# Antibody Fv variants against an Anoxybacillus sulfur transfer protein

The target was an Anoxybacillus sulfur transfer protein involved in thiamine biosynthesis.

Target sequence: MRCIINGEMIDLPAHIRTVAQLLHHFHIHEKIAIVEINMEIIPKAHYGHKQIADGDRIEIVHFVGGG

Starting Fv, numbered sequentially along each chain: VH: QVQLQQSGAELVKPGASVKLSCTPSGFSSNIYVYQWVKQRPEQGLEWIGRIFVKTGRTKYDPKFQGKATITADTSSNTAYLQLSSLTSEDTAVYYCASPSSETEPYPIFAYWGQGTTVTVSS VL: DIEMTQSPSSLGVSVGEKVTMSCKSSQNLDSDDGSLKYLAWYQQKPGQSPKLLIYWASTRASGVPDRFTGTGSGTDFTLTISSVKAEDLAVYYCQQFKSALLTFGAGTKLELK

Folding the sequences together gives this model.
């Protein structure tokens, strides 16, 4: 499947179906990530079951917290 | 004692530009996101946009695209709002805001600056 | 865009009265599983910056008196002040944060008689 991630077109492996799997693919810890899909903020509790569709526009913001 | 400190009032001519600043004071960790809000005299709150400080990535309400430019300086943890081609419609109080540790990462405006009044006069 | 409609636009009350004000959204603000409600309430006293009162529809922010109660789900939300005090003279705004395009209601102005 192909998505726009942080403004770039990215081809994703077929096994990546959820936000959690997407974050794992990029080696991003769920605790430090903010994910928006098509302008909707996805709750962290939903990362495990929120599905990604072909053509989705995804913003991933991850930050190294001070603590 | 935690506060967002905003730059002082601005009196500007139509067609000019202005750059407002927002600096954290008393915070134990850096602010990672700043929100900007407009309030015209006796009017409600309008979200302008936000910036993620570390990446510089912005998002704007469509009404402010081309009017507002949000930037940040990671070394000072300061955010800026630049307003261009000023008209009387831009006369307002401008607020910066950020989440608290209880509300992050969500865009819930737990801390607000004191506001900066911009007056556009002919 | 998610439109936020507040009613009434203004409300006159006496000290000690119970006050209820409405915030309605053009789209469902519940999370997919219904456990979260993407709504916040702010209080703005004359000449002051807004102050966070309620988030997640019903969670009081730190330092907010328990006379302030947020309720609701879906598209229909309510802020209640159980016994109004003179210091509660303010405009009250709701805000959705489900969409990254954040929007506020137009406000409900609370006036004391």
């Amino acid at each position: 499947m192909r998505c726009i991630i942080n403004g770039e077109m990215i081809d994703l492996p077929a096994h990546i179906r959820t936000v959690a799997q997407l974050l794992h693919h990029f080696h991003i810890h769920e605790k430090i990530a903010i994910v928006e899909i098509n302008m909707e903020i996805i709750p962290k509790a939903h990362y495990g079951h929120k599905q990604i569709a072909d053509g989705d526009r995804i913003e991933i913001v991850h930050f190294v917290g001070g603590g | 004692q935690v506060q967002l400190q905003q730059s002082g009032a601005e009196l500007v001519k139509p067609g000019a530009s202005v750059k407002l600043s927002c600096t954290p004071s008393g915070f134990s960790s850096n602010i990672y996101v700043y929100q900007w809000v407009k309030q015209r005299p006796e009017q409600g709150l309008e979200w302008i946009g936000r910036i993620f400080v570390k990446t510089g990535r912005t998002k704007y309400d469509p009404k402010f695209q081309g009017k507002a430019t949000i930037t940040a300086d990671t070394s000072s943890n300061t955010a800026y709002l630049q307003l261009s081609s000023l008209t009387s419609e831009d006369t307002a109080v401008y607020y910066c805001a950020s989440p608290s540790s209880e509300t992050e990462p969500y865009p819930i405006f737990a801390y607000w600056g004191q506001g900066t009044t911009v007056t556009v006069s002919s | 865009d998610i439109e936020m409609t507040q009613s009434p636009s203004s409300l006159g009350v006496s000290v000690g009265e119970k006050v209820t004000m409405s915030c309605k959204s053009s789209q469902n603000l519940d999370s997919d599983d219904g456990s979260l409600k993407y709504l916040a309430w702010y209080q703005q006293k004359p000449g002051q910056s807004p102050k966070l009162l309620i988030y997640w529809a019903s969670t009081r922010a730190s330092g907010v008196p328990d006379r302030f109660t947020g309720t609701g789900s879906g598209t229909d939300f309510t802020l209640t002040i159980s016994s109004v005090k003179a210091e509660d003279l303010a405009v009250y705004y709701c805000q959705q944060f489900k969409s990254a395009l954040l929007t506020f209601g137009a406000g409900t102005k609370l006036e004391l008689k």

All structures and binding effects described here were computed predictions, not measurements.

## Heavy-chain Tyr32Phe + Lys54Glu

Heavy-chain Tyr32 in CDR-H1 lay against target Ile34 and Phe63, while Lys54 in CDR-H2 grazed target Val64. With both mutated, the modelled interface improved, and this variant became the best design so far. Phe32 and Glu54 made the same contacts as their predecessors, but CDR-H3 shifted, with heavy-chain Tyr106 now hydrogen bonding to target Glu36. This variant alone could not show which mutation mattered.

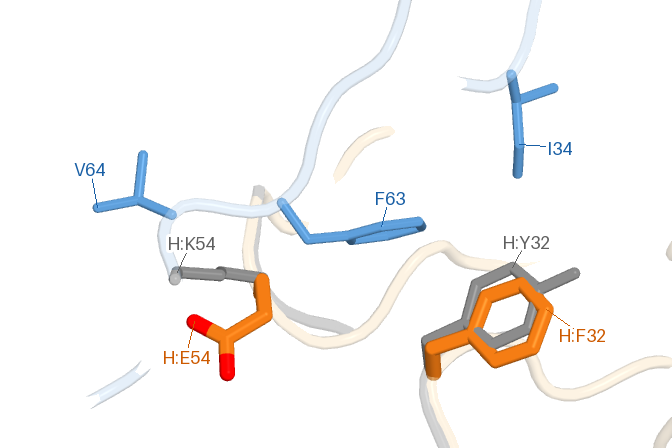
Heavy-chain Tyr32Phe + Lys54Glu near target Ile34, Phe63 and Val64, with the old binder overlaid on the new pose (old side chains gray, new orange, target blue). Throughout, dashed lines are the polar contacts of just the one model drawn; the text goes by what most predictions agree on, which may be fewer bonds.

## Heavy-chain Phe32Tyr

This mutation restored the hydroxyl to the ring touching target Ile34 and Phe63. The modelled interface was essentially unchanged, and Phe32 stayed. Tyrosine packed against the same pair, so either ring seemed to serve, pointing to Lys54Glu as the source of the earlier gain.

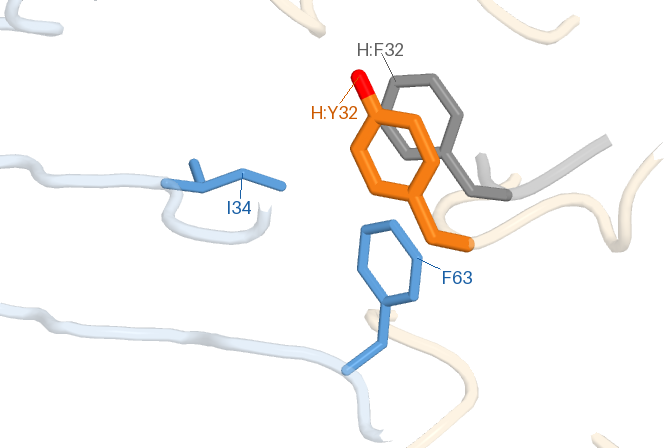
Heavy-chain Phe32Tyr beside target Ile34 and Phe63.

## Heavy-chain Phe32Arg

Arginine replaced the ring that rested on target Ile34 and Phe63. By the model, the variant was far less likely to bind. No reliable pose emerged, perhaps because a charged side chain suited this hydrophobic patch poorly.

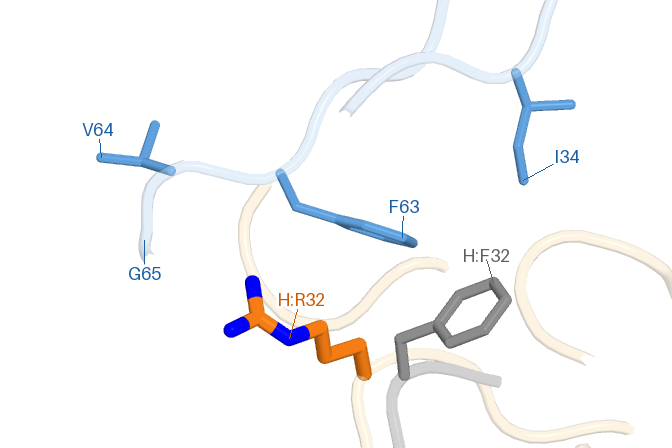
Heavy-chain Phe32Arg with target Ile34, Phe63, Val64 and Gly65.

## Heavy-chain Phe32Asp + Arg57Ala

Heavy-chain Phe32 covered target Ile34 and Phe63, and Arg57 in CDR-H2 formed a salt bridge with target Glu59. The modelled interface deteriorated when both were replaced. Asp32 reached only Phe63, and Ala57 made no lasting contact. A charge on the hydrophobic patch, the missing salt bridge or both could have been responsible.

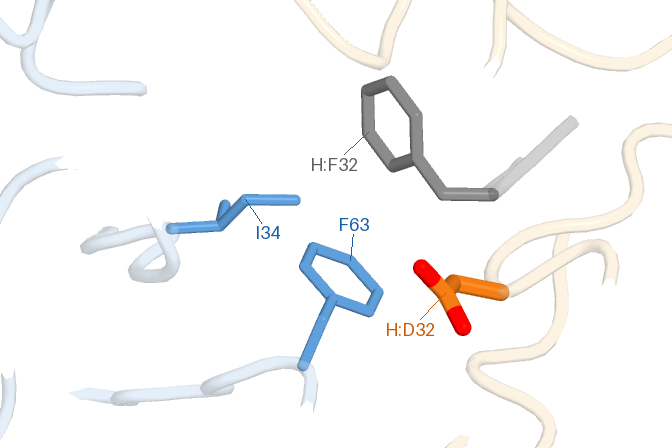
Heavy-chain Phe32Asp beside target Ile34 and Phe63.

## Heavy-chain Pro107Val + light-chain Ser31Arg

Heavy-chain Pro107 in CDR-H3 sat against target Ile41, and light-chain Ser31 in CDR-L1 brushed target His46. Together, the mutations made binding much less likely, by the model. The Fv could not be placed with confidence. Either the branched valine or the long, charged arginine may have crowded the interface.

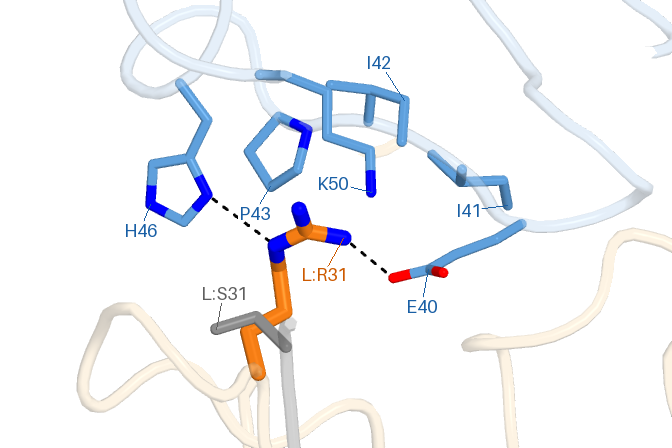
Light-chain Ser31Arg with target Glu40, Pro43, His46 and Lys50.

## Heavy-chain Phe52Tyr

A hydroxyl was added to heavy-chain Phe52, a CDR-H2 residue touching target Val61. The modelled interface deteriorated. Tyr52 reached target Ile34 and Phe63 as well as Val61, but heavy-chain Tyr106 lost its contacts with target Ile34 and Glu36. That rearrangement, or a polar group among hydrophobic residues, may have outweighed the added packing.

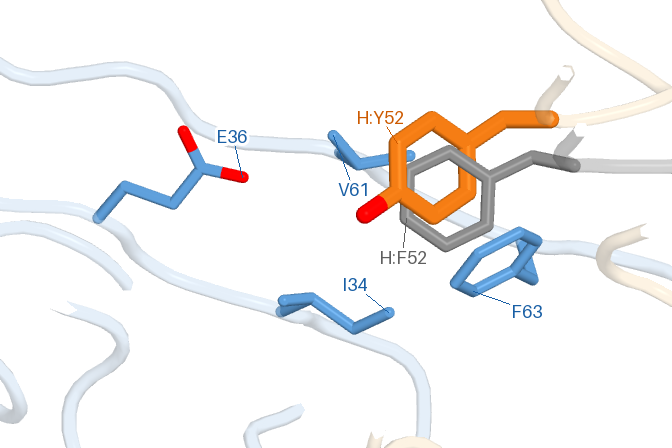
Heavy-chain Phe52Tyr among target Ile34, Glu36, Val61 and Phe63.

## Heavy-chain Tyr106Asn

Heavy-chain Tyr106 lay against target Ile34 and Ile41 and hydrogen bonded to target Glu36. With asparagine there, the Fv was far less likely to bind, by the model. Its pose was uncertain; a short polar side chain probably could not cover the isoleucines.

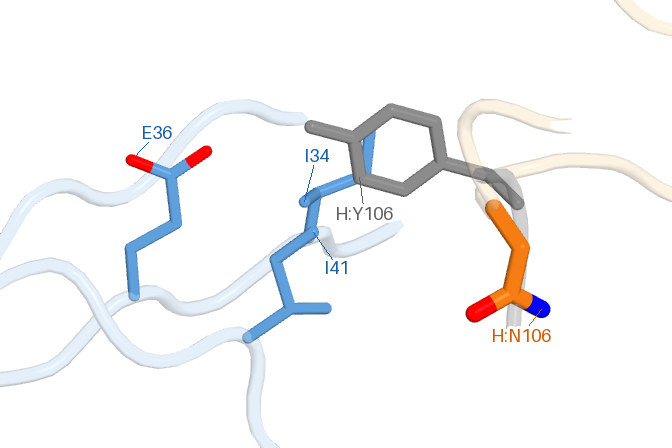
Heavy-chain Tyr106Asn with target Ile34, Glu36 and Ile41.

## Heavy-chain Arg50Phe

Phenylalanine replaced heavy-chain Arg50 in CDR-H2, a salt-bridge partner of target Glu36. The modelled interface deteriorated sharply, leaving no dependable pose. The likely cause was a bulky nonpolar ring facing a carboxylate whose charge it could not balance.

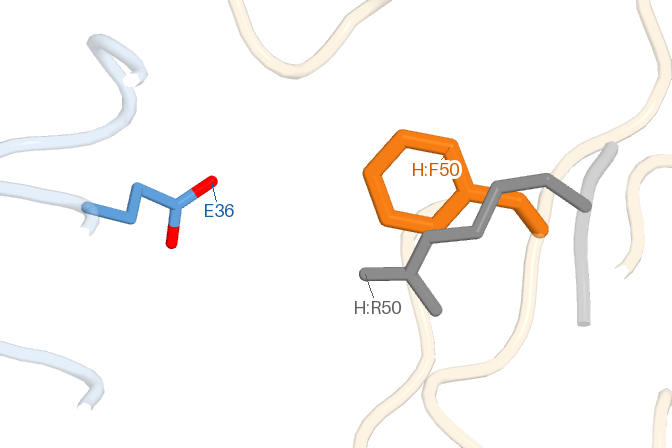
Heavy-chain Arg50Phe beside target Glu36.

## Heavy-chain Pro107Glu

This mutation put an acid where proline had touched target Ile41. Binding became less likely, by the model. Glu107 still reached Ile41 but sat close to target Glu36, suggesting repulsion between the carboxylates.

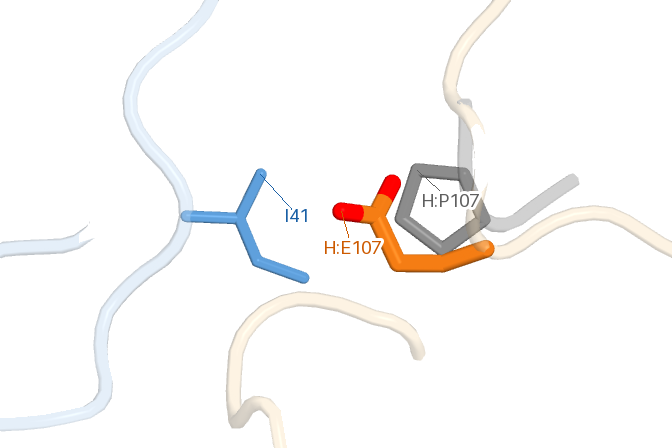
Heavy-chain Pro107Glu beside target Ile41.

## Light-chain Ser31Thr

Light-chain Ser31, in only glancing contact with target His46, became threonine. The modelled interface improved, and the mutation was carried forward. Thr31 packed against His46, its extra methyl group probably filling a small gap.

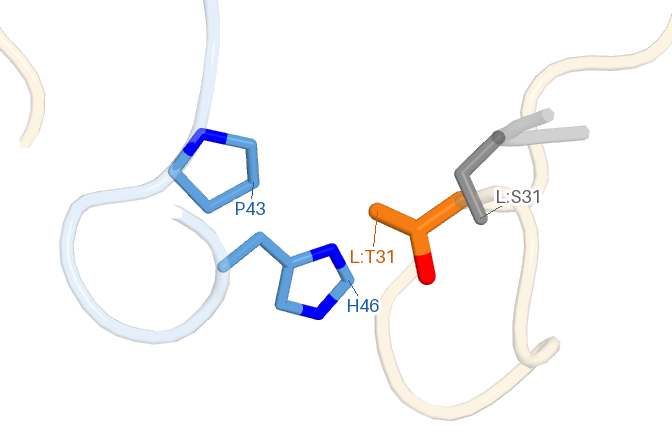
Light-chain Ser31Thr with target Pro43 and His46.

## Heavy-chain Arg57Gln + Tyr106Met

In the best design so far, heavy-chain Arg57 contacted target Asn6 and Glu59, and Tyr106 contacted target Ile34, Glu36 and Ile41. The double variant was about as likely to bind, by the model, and was not kept. Gln57 grazed target Val61, Met106 retained the Ile41 packing, and heavy-chain Pro105 settled against target Ile34 and Lys44. A long hydrophobic side chain and repacking nearby may have offset the lost polar contacts.

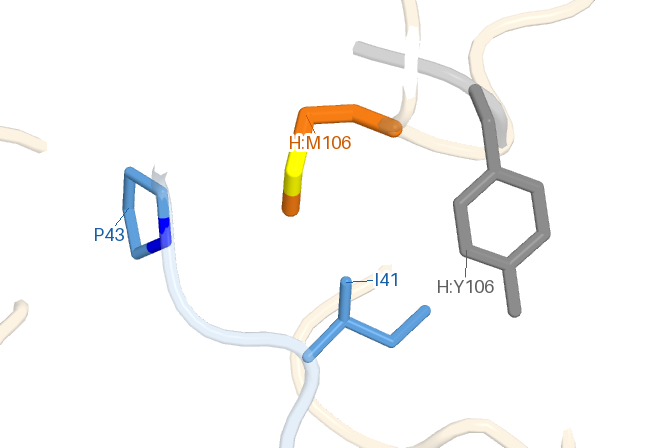
Heavy-chain Tyr106Met near target Ile41 and Pro43, with the old binder overlaid on the new pose.

## Heavy-chain Thr55Val

Heavy-chain Thr55 in CDR-H2 had no persistent target contact. Valine made the Fv more likely to bind, by the model, and was retained. Val55 only brushed target Val61, but heavy-chain Arg57 gained contacts with Val61 and the target Ile60 backbone, and heavy-chain Glu54 with target Phe63. Exchanging a hydroxyl for a methyl may have helped the loop settle on this hydrophobic surface.

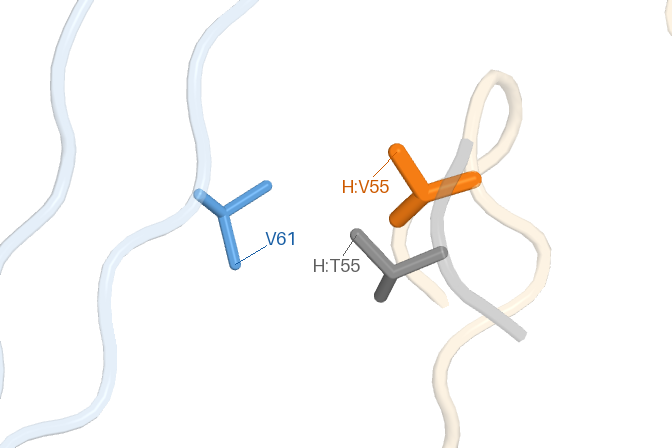
Heavy-chain Thr55Val beside target Val61.

## Heavy-chain Pro107Ala

Alanine replaced the proline resting on target Ile41. The modelled interface improved, making this the best design so far. Ala107 scarcely reached Ile41, so the contacts did not explain the gain. A small residue without proline's backbone constraint may have eased the fit of CDR-H3.

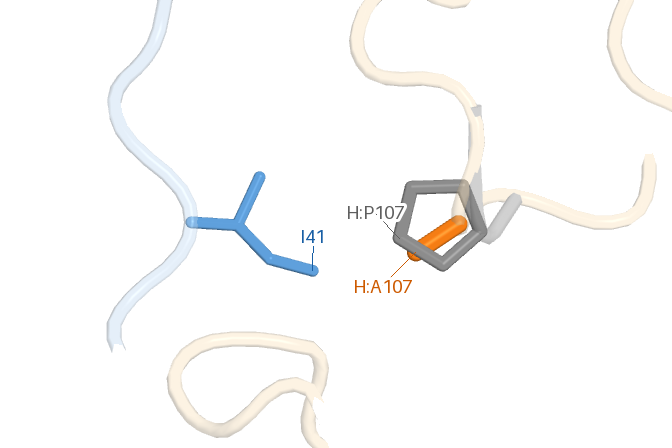
Heavy-chain Pro107Ala beside target Ile41.

## Light-chain Ser35Gly + Ala100Ser

Light-chain Ser35 in CDR-L1 hydrogen bonded to target His46, while Ala100 in CDR-L3 held target Met39 through packing and a backbone hydrogen bond. The modelled interface held level, and neither mutation was kept. Gly35 lost the His46 bond, whereas Ser100 added hydrogen bonds to target Glu36 and the Met39 backbone. The effects may have cancelled, or both may have been small.

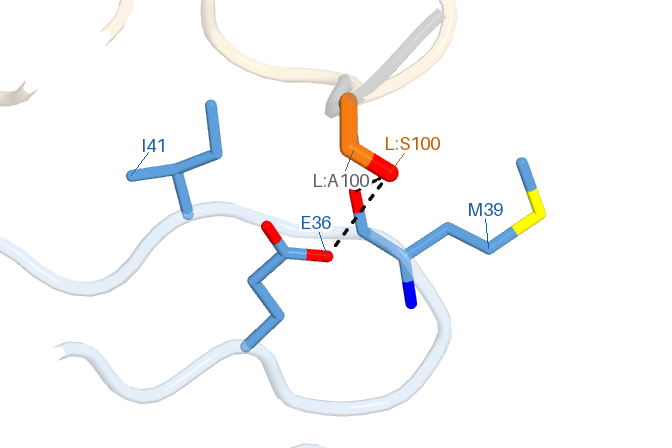
Light-chain Ala100Ser with target Glu36, Met39 and Ile41.

## Heavy-chain Tyr106Val

Valine replaced the tyrosine that spanned target Ile34 and Ile41 and bonded to target Glu36. By the model, this variant was less likely to bind. Val106 touched only Ile34, and heavy-chain Pro105 also lost Ile41. Taken with the asparagine and methionine variants, this suggested that the position needed reach as well as hydrophobicity.

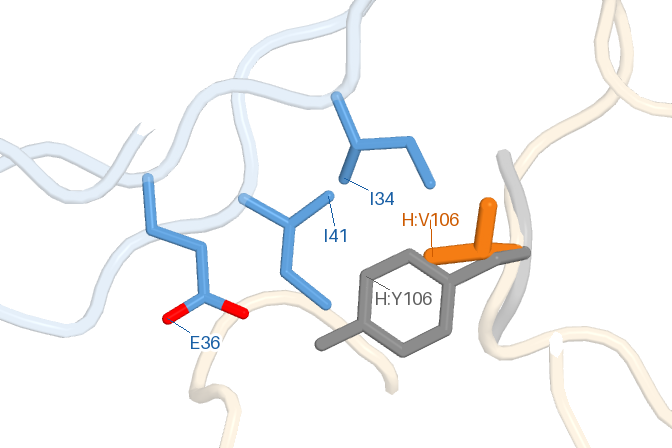
Heavy-chain Tyr106Val with target Ile34, Glu36 and Ile41.

## Light-chain Ala100Ser

Light-chain Ala100, which lay against target Met39, was now mutated alone. The modelled likelihood of binding hardly moved, so alanine stayed. Ser100 again bonded to target Glu36, whose salt bridge switched from heavy-chain Arg50 to heavy-chain Lys59. Polar contacts were apparently traded without net benefit, implying that Ser35Gly had also mattered little.

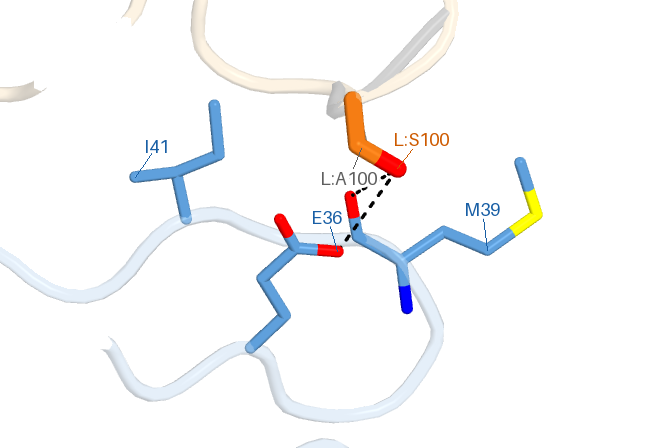
Light-chain Ala100Ser near target Glu36, Met39 and Ile41.

## Heavy-chain Phe52Leu + light-chain Ser35Arg

Heavy-chain Phe52 rested on target Ile34 and Val61, and light-chain Ser35 bonded to target His46. Replacing both made the modelled interface deteriorate greatly. Leu52 kept only Val61, Arg35 found no stable partner, and heavy-chain Arg57 lost its hold on target Ile60 and Val61. Reduced packing, a bulky charge in CDR-L1 or both may have been to blame.

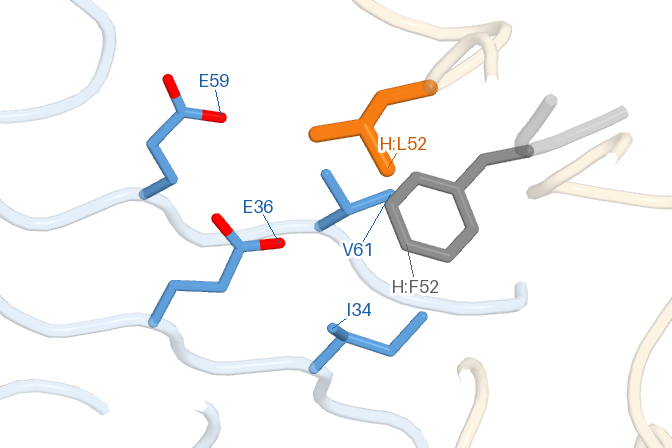
Heavy-chain Phe52Leu with target Ile34, Glu36, Glu59 and Val61.

## Heavy-chain Glu54Ser

Heavy-chain Glu54 touched target Phe63 and hydrogen bonded to the target Val64 backbone. The serine variant was about equally likely to bind, by the model, and Glu54 stayed. Ser54 only skimmed target His62 and Phe63, while heavy-chain Glu104 gained a salt bridge with target Lys44. The earlier benefit of Lys54Glu may therefore have come mostly from removing lysine.

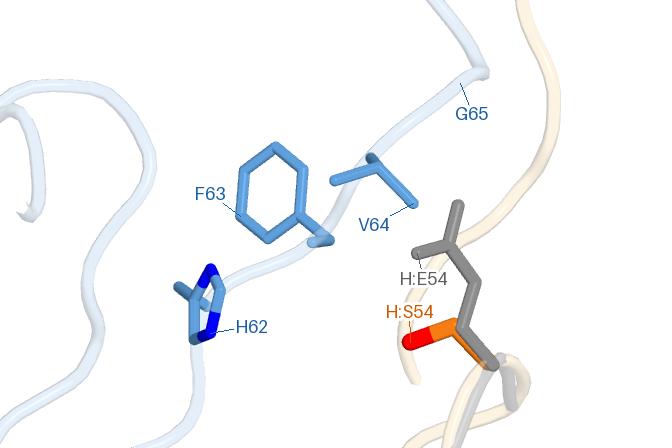
Heavy-chain Glu54Ser with target His62, Phe63, Val64 and Gly65.

## The final design and what the predictions favored

The best design overall carried heavy-chain Tyr32Phe + Lys54Glu + Thr55Val + Pro107Ala and light-chain Ser31Thr. By the model, it was far more likely to bind than the starting Fv, and its interface was predicted with confidence.

Final Fv: VH: QVQLQQSGAELVKPGASVKLSCTPSGFSSNIFVYQWVKQRPEQGLEWIGRIFVEVGRTKYDPKFQGKATITADTSSNTAYLQLSSLTSEDTAVYYCASPSSETEPYAIFAYWGQGTTVTVSS VL: DIEMTQSPSSLGVSVGEKVTMSCKSSQNLDTDDGSLKYLAWYQQKPGQSPKLLIYWASTRASGVPDRFTGTGSGTDFTLTISSVKAEDLAVYYCQQFKSALLTFGAGTKLELK

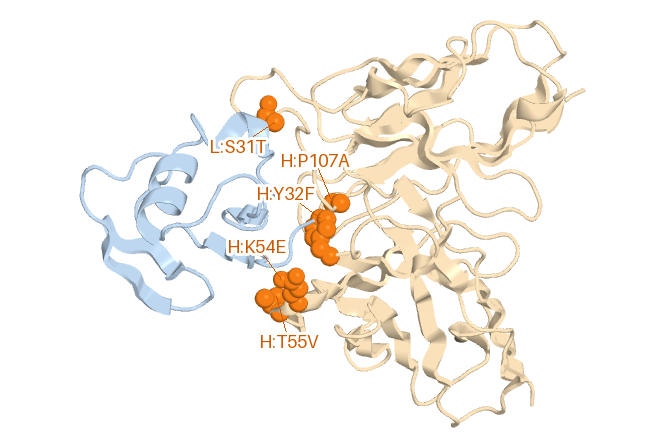
The final complex, with the target pale blue, the binder pale orange and side chains differing from the start as orange spheres.

The predictions favored aromatic cover for target Ile34, Val61 and Phe63, supplied by phenylalanine or tyrosine at heavy-chain 32 and phenylalanine at heavy-chain 52. They also favored a long, largely hydrophobic side chain at heavy-chain 106, reaching target Ile41, and heavy-chain Arg50 opposite target Glu36. Light-chain Lys98 and Ala100 made backbone hydrogen bonds to target Ile41 and Met39 in both the starting and final models.

Around this core, the model preferred valine at heavy-chain 55, alanine at heavy-chain 107, threonine at light-chain 31, and glutamate or serine over lysine at heavy-chain 54. It disfavored arginine at heavy-chain 32, tyrosine at 52, short side chains at 106 and an acid at 107. Arginines in CDR-L1 were also suspect, though tested only alongside other mutations. Extra contacts alone did not reliably make predicted binding more likely.